# Substitutions in a minibinder against a YCII-related domain protein

A helical protein surface rich in arginine, lysine and glutamate poses a chemical problem. Its charged groups are well solvated, and a binder must compensate for any water it displaces, while the nonpolar surface on offer is scattered among proline, leucine, alanine and the stems of the charged side chains. The target here, a YCII-related domain-containing protein from the Terrabacteria group, presented such a site.

Target sequence, possibly a single domain of the protein: MALFIVQLRFTDNERRLRVRPKHREYLASLHAAGKLVTAGPWVDDTGALLIYNVADEAELRRLLADDPYTPEDVYEIAELREWRPLFPLSAAGTSSPPSPSSGNAPSPAGQ

Starting minibinder, 91 residues: NKVLSPAFRAMLVSDIAEAFEYSLKRAIEKNPGASPAEIIKKVLDYMEDVLKTFAEDMFLEAVDKVFKKNPELSGYESSAKKQVKDWYANN

Predicted complex (target, then binder):
């Protein structure tokens, strides 16, 4: 398995906002399947970072092609690189202390 | 497992609400003089893929959030709730 970072630059906010609920449901399915480590928009909502756990870049490209954002032409890939973390990606480093069911991050307009 | 956590479901409801609010404000701006029913029809036509993707209760919850946040838009609320319910009854 290999870890990849993908950075998106958003190009159309109206279409993206309409599609975003479907996109986030898709990302949740990938996260549940162990294919997506984490994802989120930049704080200024101009793009996003996604971290994938996949067999190779070919699988990554298939998962991107299946993303509801892709046919809507609402982003460009700013970066796509294989990545090696120095620290474990375990739940011990990613859990939100007061929320046992999920992270309680506010959802700005984005991703 | 496809069961959504309460927090993630709430995020999806908020995302639907944001899309609905944006579409509603744009439809009003672009169609001066149109009736509330005409405006809501345009909004729901634009959001048809969202209606197909999510359950009626989630969409109605999102609609409620929008009108609570925007009391100045209250004139659209009854048309919105009626047309959403009608859409799910026929689809």
């Amino acid at each position: 398995m290999a870890l990849f970072i993908v950075q998106l630059r958003f190009t159309d906010n109206e279409r993206r906002l309409r599609v975003r609920p479907k996109h986030r449901e898709y990302l949740a399915s990938l996260h549940a399947a162990g294919k997506l480590v984490t994802a989120g928009p930049w704080v200024d909502d101009t793009g996003a970072l996604l971290i994938y756990n996949v067999a190779d870049e070919a699988e990554l490209r298939r998962l991107l092609a299946d993303d509801p954002y892709t046919p809507e032409d609402v982003y460009e890939i700013a970066e796509l690189r294989e990545w090696r973390p120095l620290f474990p990606l375990s739940a011990a480093g990613t859990s939100s202390p007061p929320s046992p069911s999920s992270g309680n991050a506010p959802s700005p307009a984005g991703q | 497992n496809k069961v959504l956590s309460p927090a993630f479901r709430a995020m999806l409801v908020s995302d639907i609400a944001e899309a609905f609010e944006y579409s509603l404000k744009r439809a009003i701006e672009k169609n001066p003089g149109a009736s509330p029913a005409e405006i809501i029809k345009k909004v729901l036509d634009y959001m048809e893929d969202v209606l197909k993707t999510f359950a009626e209760d989630m969409f109605l919850e999102a609609v409620d959030k929008v009108f609570k946040k925007n009391p100045e838009l209250s004139g659209y609320e009854s048309s919105a709730k009626k047309q959403v319910k009608d859409w799910y009854a026929n689809n």

All structures were modeled, and the effects on binding are estimates from those models that have not been tested by experiment.

In the starting model, the binder's first helix ran along the target from Glu14 to Ala28, while its second helix and the following loop met target Arg18, Pro21, Lys22 and Glu25. Each variant was made from, and compared with, the best design so far, called the parent.

## R26Y

Replacing Arg26 in the binder's first helix with tyrosine was predicted to diminish binding. The arginine had only grazed target Glu14, yet the variant could not be placed reliably on the target. A positive charge near that glutamate may have mattered more than the light contact suggested.

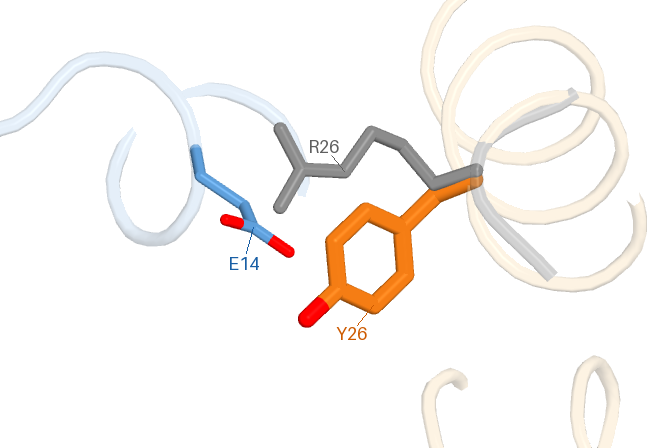
R26Y beside target Glu14, with the variant laid onto the parent's pose, the old side chain in gray, the new one in orange and the target in blue. Here and below, any dashes link polar atoms that lie close in one sampled model; the description keeps to bonds found in a majority of the models.

## L12Y

The L12Y variant, also altered in the first helix, was expected to be a weaker binder. Leu12 had rested against target Pro21 and Arg24, and tyrosine left the binding mode uncertain. Its longer, rigid side chain probably fitted poorly where a branched aliphatic one had sat.

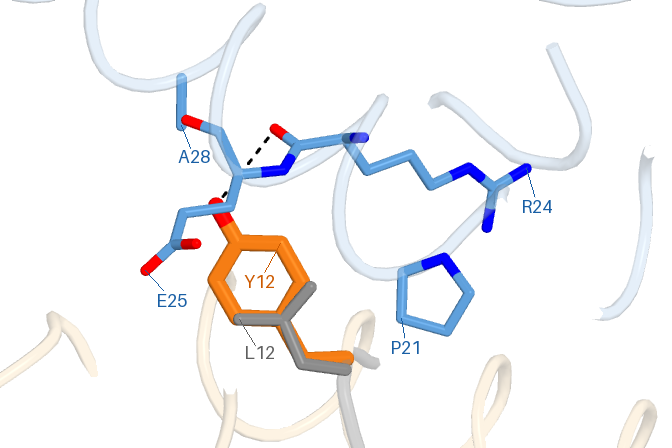
L12Y with target Pro21, Arg24, Glu25 and Ala28.

## T53D

In the second helix, T53D was predicted to boost binding. Thr53 had lain against target Lys22; aspartate kept that contact and added a salt bridge to the lysine. Pairing a carboxylate with an ammonium group already within reach plausibly explained the gain. This variant became the parent.

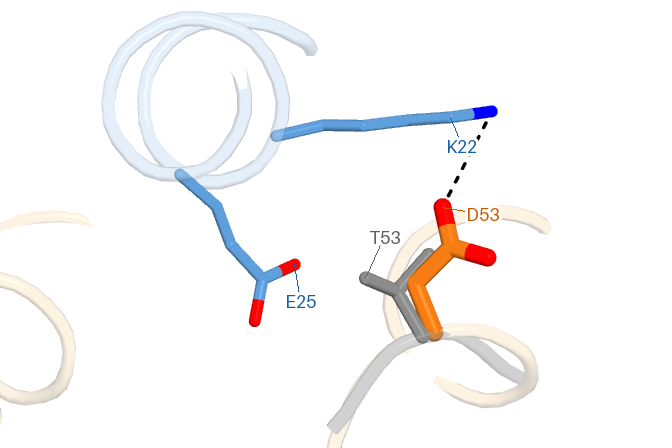
T53D with target Lys22 and Glu25.

## M11S

Serine in place of Met11 in the first helix was expected to hurt binding severely. Methionine had leaned on target Arg24, whereas the variant gave no dependable model of the complex. Serine was probably too short and polar to cover the arginine's hydrocarbon stem.

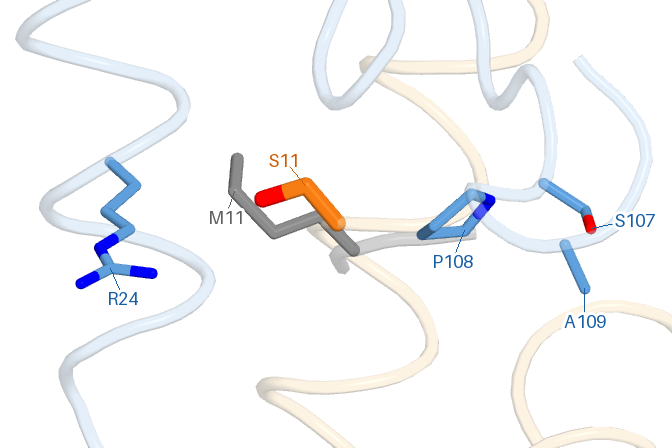
M11S with target Arg24, Ser107, Pro108 and Ala109.

## D15Q

With D15Q, midway along the first helix, the design was predicted to bind far worse. Asp15 had nestled against target Arg20, Pro21 and Arg24, forming salt bridges with the arginines. Glutamine can hydrogen-bond but is longer and uncharged, which may explain why no convincing bound arrangement emerged.

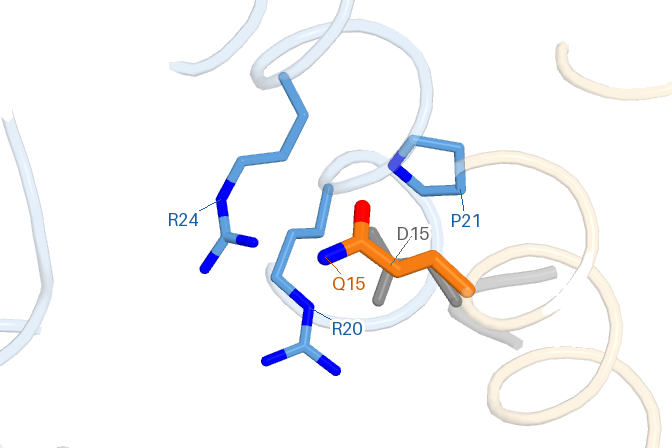
D15Q with target Arg20, Pro21 and Arg24.

## D15F

Phenylalanine at the same position was predicted to diminish binding greatly. An aromatic ring can stack against arginine, but it could not reproduce the salt bridges to target Arg20 and Arg24, and the binder's placement became uncertain. Lost charge, perhaps compounded by bulk, was the likely cause.

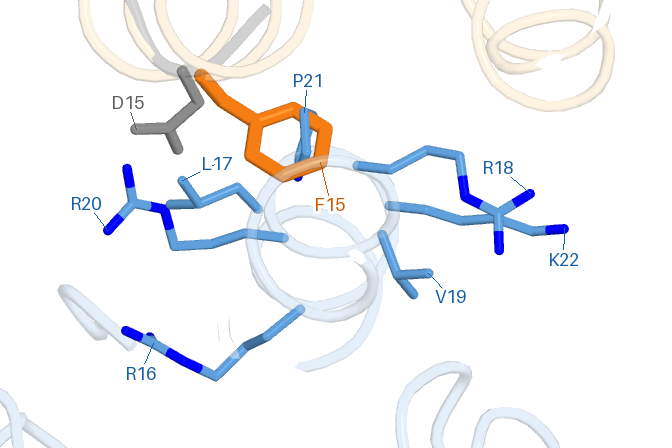
D15F laid onto the parent's pose, with target residues Arg16 through Lys22.

## F8P

The F8P substitution, early in the first helix, was expected to hurt binding. Phe8 had covered target Ala28, and the variant had no well-defined position on the target. Removing the ring presumably cost nonpolar contact, and proline, lacking a backbone NH, may also have disturbed the helix.

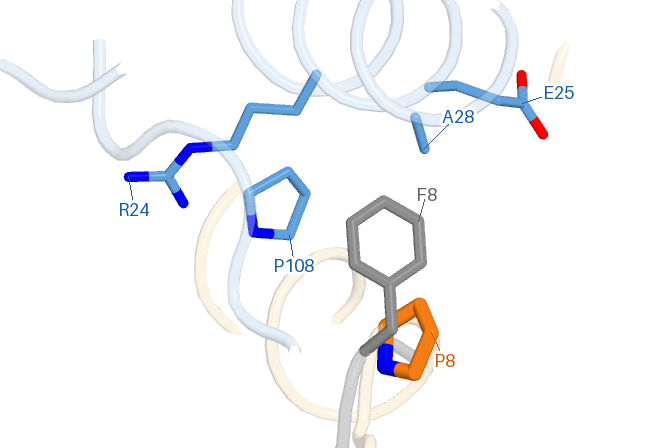
F8P laid onto the parent's pose, with target Arg24, Glu25, Ala28 and Pro108.

## A19W

Exchanging Ala19 in the first helix for tryptophan gave a variant predicted to bind worse. The alanine had just brushed target Leu17 and Arg18. No trustworthy contacts could be assigned to tryptophan, but its indole may have needed more room than the interface allowed.

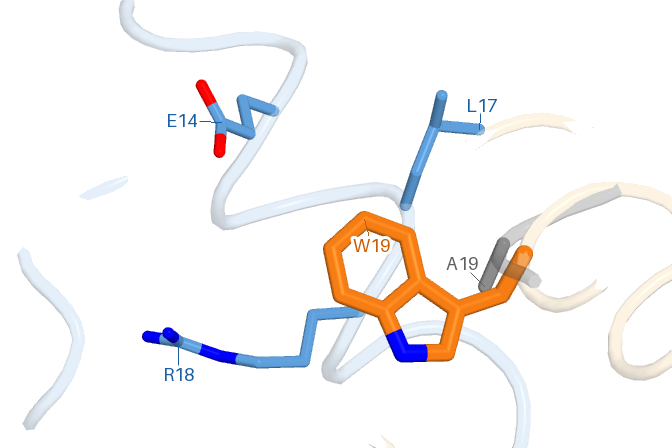
A19W with target Glu14, Leu17 and Arg18.

## F54V

A weaker binder was expected from F54V, in the loop after the second helix. Phe54 had spread across target Pro21, Lys22 and Glu25, while modeling of the variant did not settle on a complex. The short valine side chain probably could not span that patch.

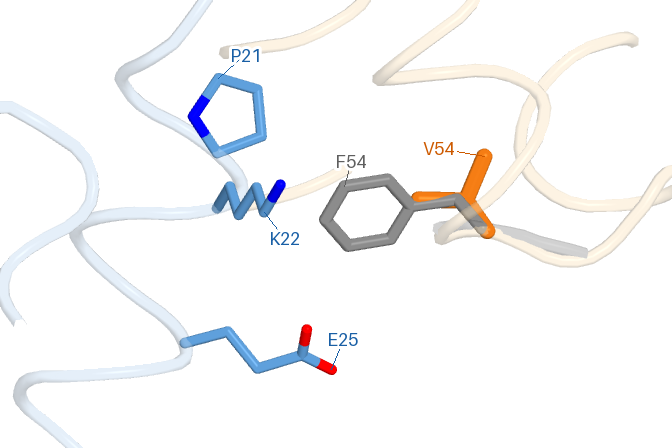
F54V laid onto the parent's pose, with target Pro21, Lys22 and Glu25.

## Y46F

The Y46F substitution in the second helix was predicted to boost binding greatly. Tyr46 had contacted target Glu14 and Arg18. Phe46 kept those contacts, reached target Arg15 and made a backbone hydrogen bond to Arg18. Removing the hydroxyl may have let the ring settle without the cost of desolvating a polar group.

The gain came even though binder Glu18 now lay near the similarly charged target Asp45. The variant, carrying T53D and Y46F, became the parent.

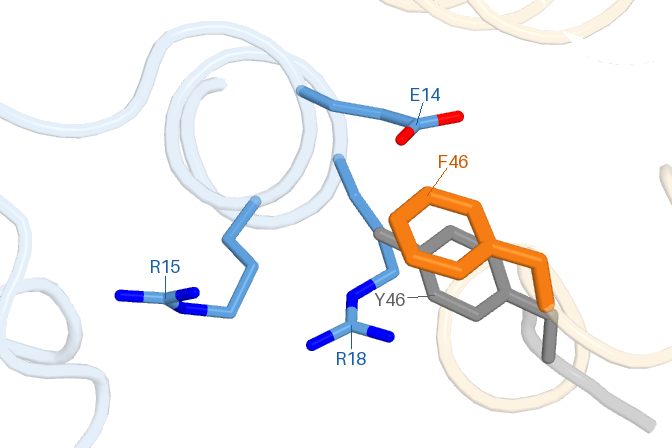
Y46F with target Glu14, Arg15 and Arg18.

## V50Y

One helical turn farther on, V50Y was expected to make a much weaker binder. Val50 had sat against target Arg18; tyrosine instead touched target Leu17 and Pro21 and hydrogen-bonded to the Leu17 backbone. The binder shifted, and its Leu12, Asp15 and Ile16 all lost contact with Pro21. The larger residue apparently gained its contacts at the expense of the first helix.

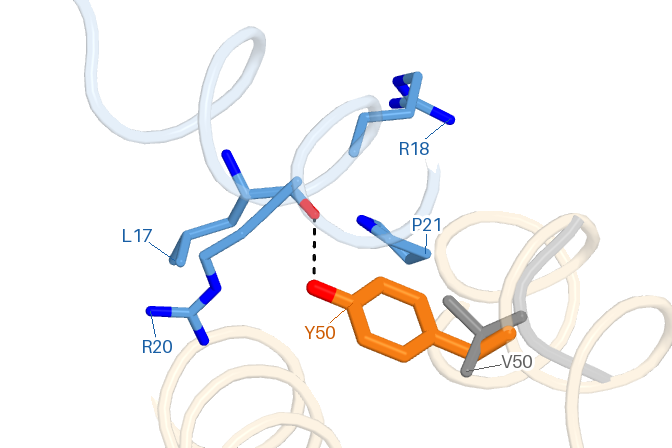
V50Y with target Leu17, Arg18, Arg20 and Pro21, the parent laid onto the new pose.

## D15N

Converting binder Asp15 to asparagine was predicted to diminish binding sharply. Asn15 still lay against target Pro21 and Arg24, but a hydrogen bond to Arg24 replaced the salt bridges to Arg20 and Arg24. Because asparagine nearly matches aspartate in shape, this comparison pointed to charge more directly than D15Q or D15F had.

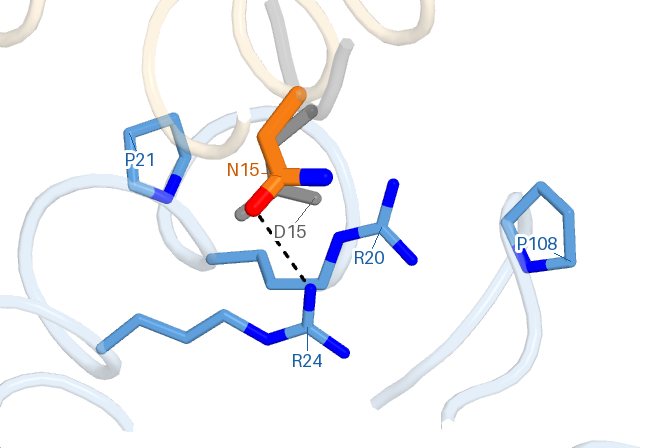
D15N with target Arg20, Pro21, Arg24 and Pro108.

## L4Y

In the binder's N-terminal loop, L4Y was expected to help binding. Leu4 had made no consistent contact, whereas tyrosine lay against target Glu25 and hydrogen-bonded to it. Its reach and hydroxyl group seemed to extend the interface at the edge. L4Y joined T53D and Y46F in the new parent.

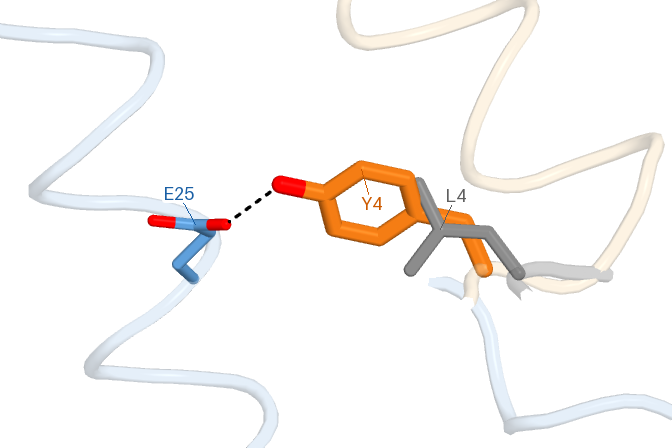
L4Y with target Glu25, the parent laid onto the new pose.

## F8N

The variant with asparagine at binder position 8 was predicted to bind much worse. In this parent, Phe8 had contacted target Glu25, Ala28 and Pro108, but Asn8 scarcely reached Ala28. As with F8P, losing the broad nonpolar ring was the likely cause.

Contacts also changed at a distance. Binder Leu12 and Asp15 gained packing against target Arg24 and Arg20, respectively, while binder Tyr22 left target Asn13 and Phe46 lost its backbone hydrogen bond to target Arg18.

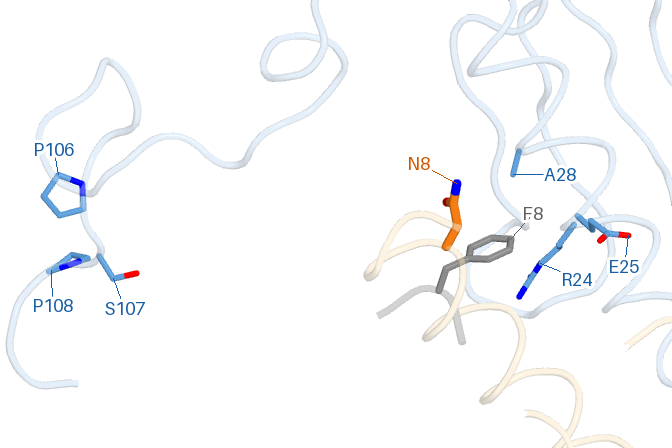
F8N with target Arg24, Glu25, Ala28, Pro106, Ser107 and Pro108.

## I16F

Substituting phenylalanine for Ile16 in the first helix was expected to hurt binding. Both side chains rested on target Pro21, so the contacts did not explain the difference.

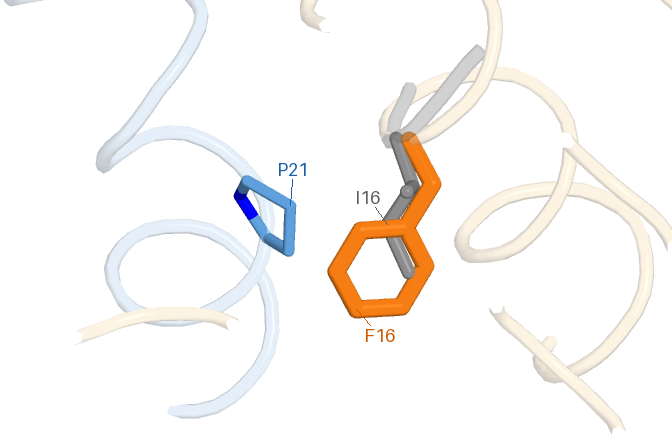
I16F with target Pro21.

## A19L

Leucine at binder position 19 was predicted to diminish binding markedly. Ala19 had touched target Leu17, and leucine reached Arg18 as well. Binder Phe8 gained contact with target Arg24, and Tyr22 a hydrogen bond to target Glu14, but binder Ile16 and Glu18 came away from target Pro21 and Leu17, respectively. Together with A19W, this suggested that bulk here disturbed the seating of the first helix.

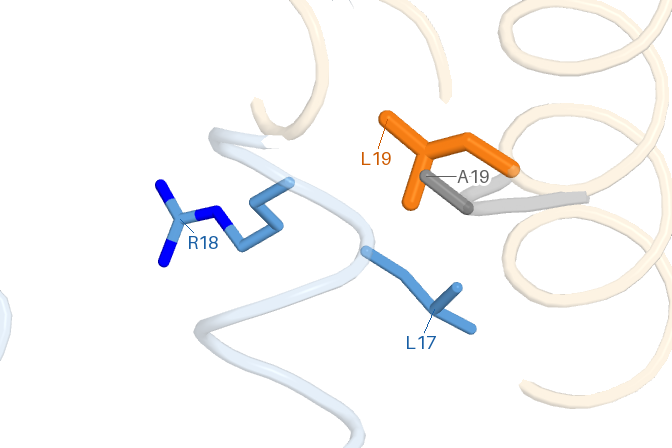
A19L with target Leu17 and Arg18.

## D15K

The charge reversal D15K was expected to yield a far weaker binder. It put a positive side chain where aspartate had paired with target Arg20 and Arg24, and no reliable complex was obtained. Repulsion probably added to the loss of the salt bridges.

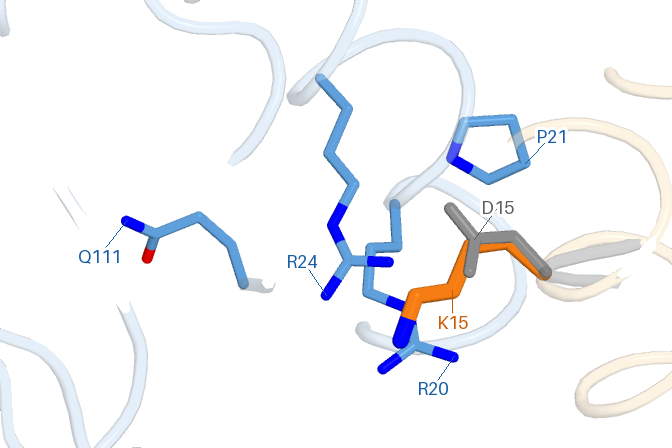
D15K laid onto the parent's pose, with target Arg20, Pro21, Arg24 and Gln111.

## F46D

With aspartate replacing Phe46 in the second helix, the design was predicted to bind far worse. Asp46 retained the contact and backbone hydrogen bond with target Arg18, which binder Met47 now also touched. However, a carboxylate now lay near target Glu14, where the ring had rested. Repulsion and lost nonpolar surface probably both contributed.

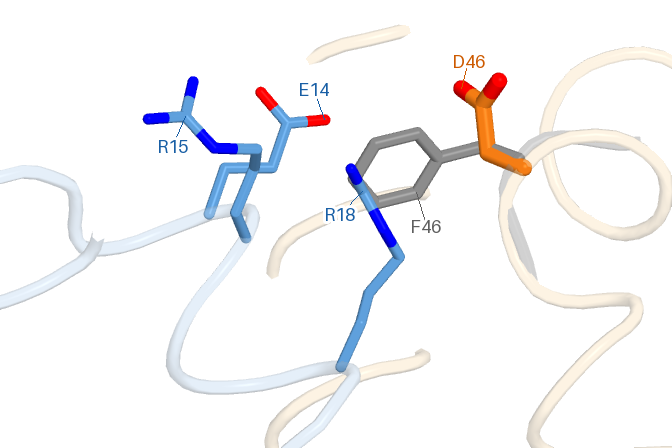
F46D with target Glu14, Arg15 and Arg18.

## F46Y

Restoring tyrosine at binder position 46 was expected to hurt binding, in agreement with the earlier Y46F comparison. Local contacts with target Glu14 and Arg18 persisted, including the backbone hydrogen bond, so that bond alone could not explain the preference for phenylalanine. Elsewhere, binder Tyr22 and Phe54 lost contact with target Asn13 and Glu25, respectively, suggesting that the hydroxyl subtly altered the overall fit.

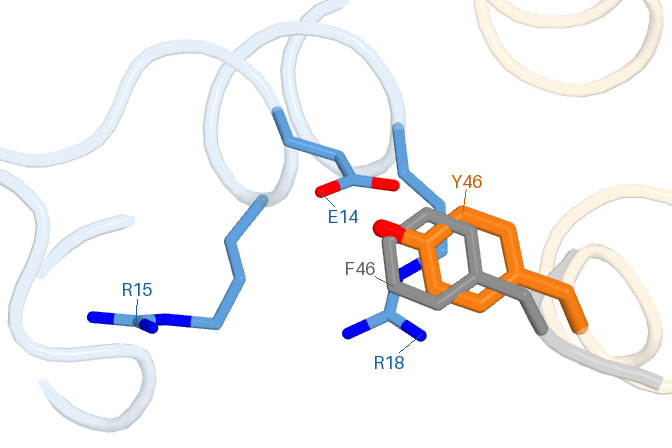
F46Y with target Glu14, Arg15 and Arg18.

## T53D, Y46F and L4Y together

The best design carried T53D, Y46F and L4Y. It was predicted to bind far better than the starting design, and its interface was modeled with confidence.

Final sequence: NKVYSPAFRAMLVSDIAEAFEYSLKRAIEKNPGASPAEIIKKVLDFMEDVLKDFAEDMFLEAVDKVFKKNPELSGYESSAKKQVKDWYANN

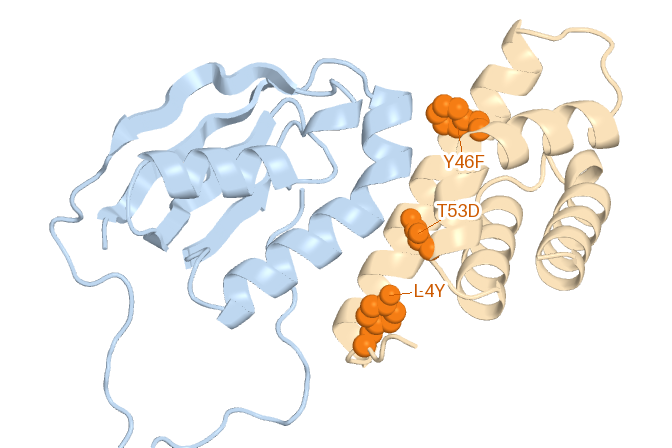
The final complex, with the target in pale blue, the binder in pale orange and the side chains that differ from the start as orange spheres.

## What the predictions favored

The predictions favored negative charge placed opposite particular basic residues. Binder Asp15, paired with target Arg20 and Arg24, was the clearest case: amide, aromatic and basic replacements were all expected to hurt greatly. Aspartate was also preferred to threonine at binder position 53, beside target Lys22, although its salt bridge was not retained in the final model.

Around these charges, the models favored nonpolar side chains of suitable size. On the binder, that meant phenylalanine at positions 8, 46 and 54, Met11 against target Arg24, and the aliphatic Leu12 and Ile16 against target Pro21. Binder Ala19 and Val50 were best left small. At the ends of the interface, polar groups were favored, with binder Tyr4 hydrogen-bonding to target Glu25 and binder Arg26 forming a salt bridge with target Glu14 in the final model.

The changes to avoid, by these predictions, were removing the charge at binder position 15 or 26, shrinking the side chain at 8, 11 or 54, adding bulk at 12, 16, 19 or 50, and placing a hydroxyl or carboxylate at 46.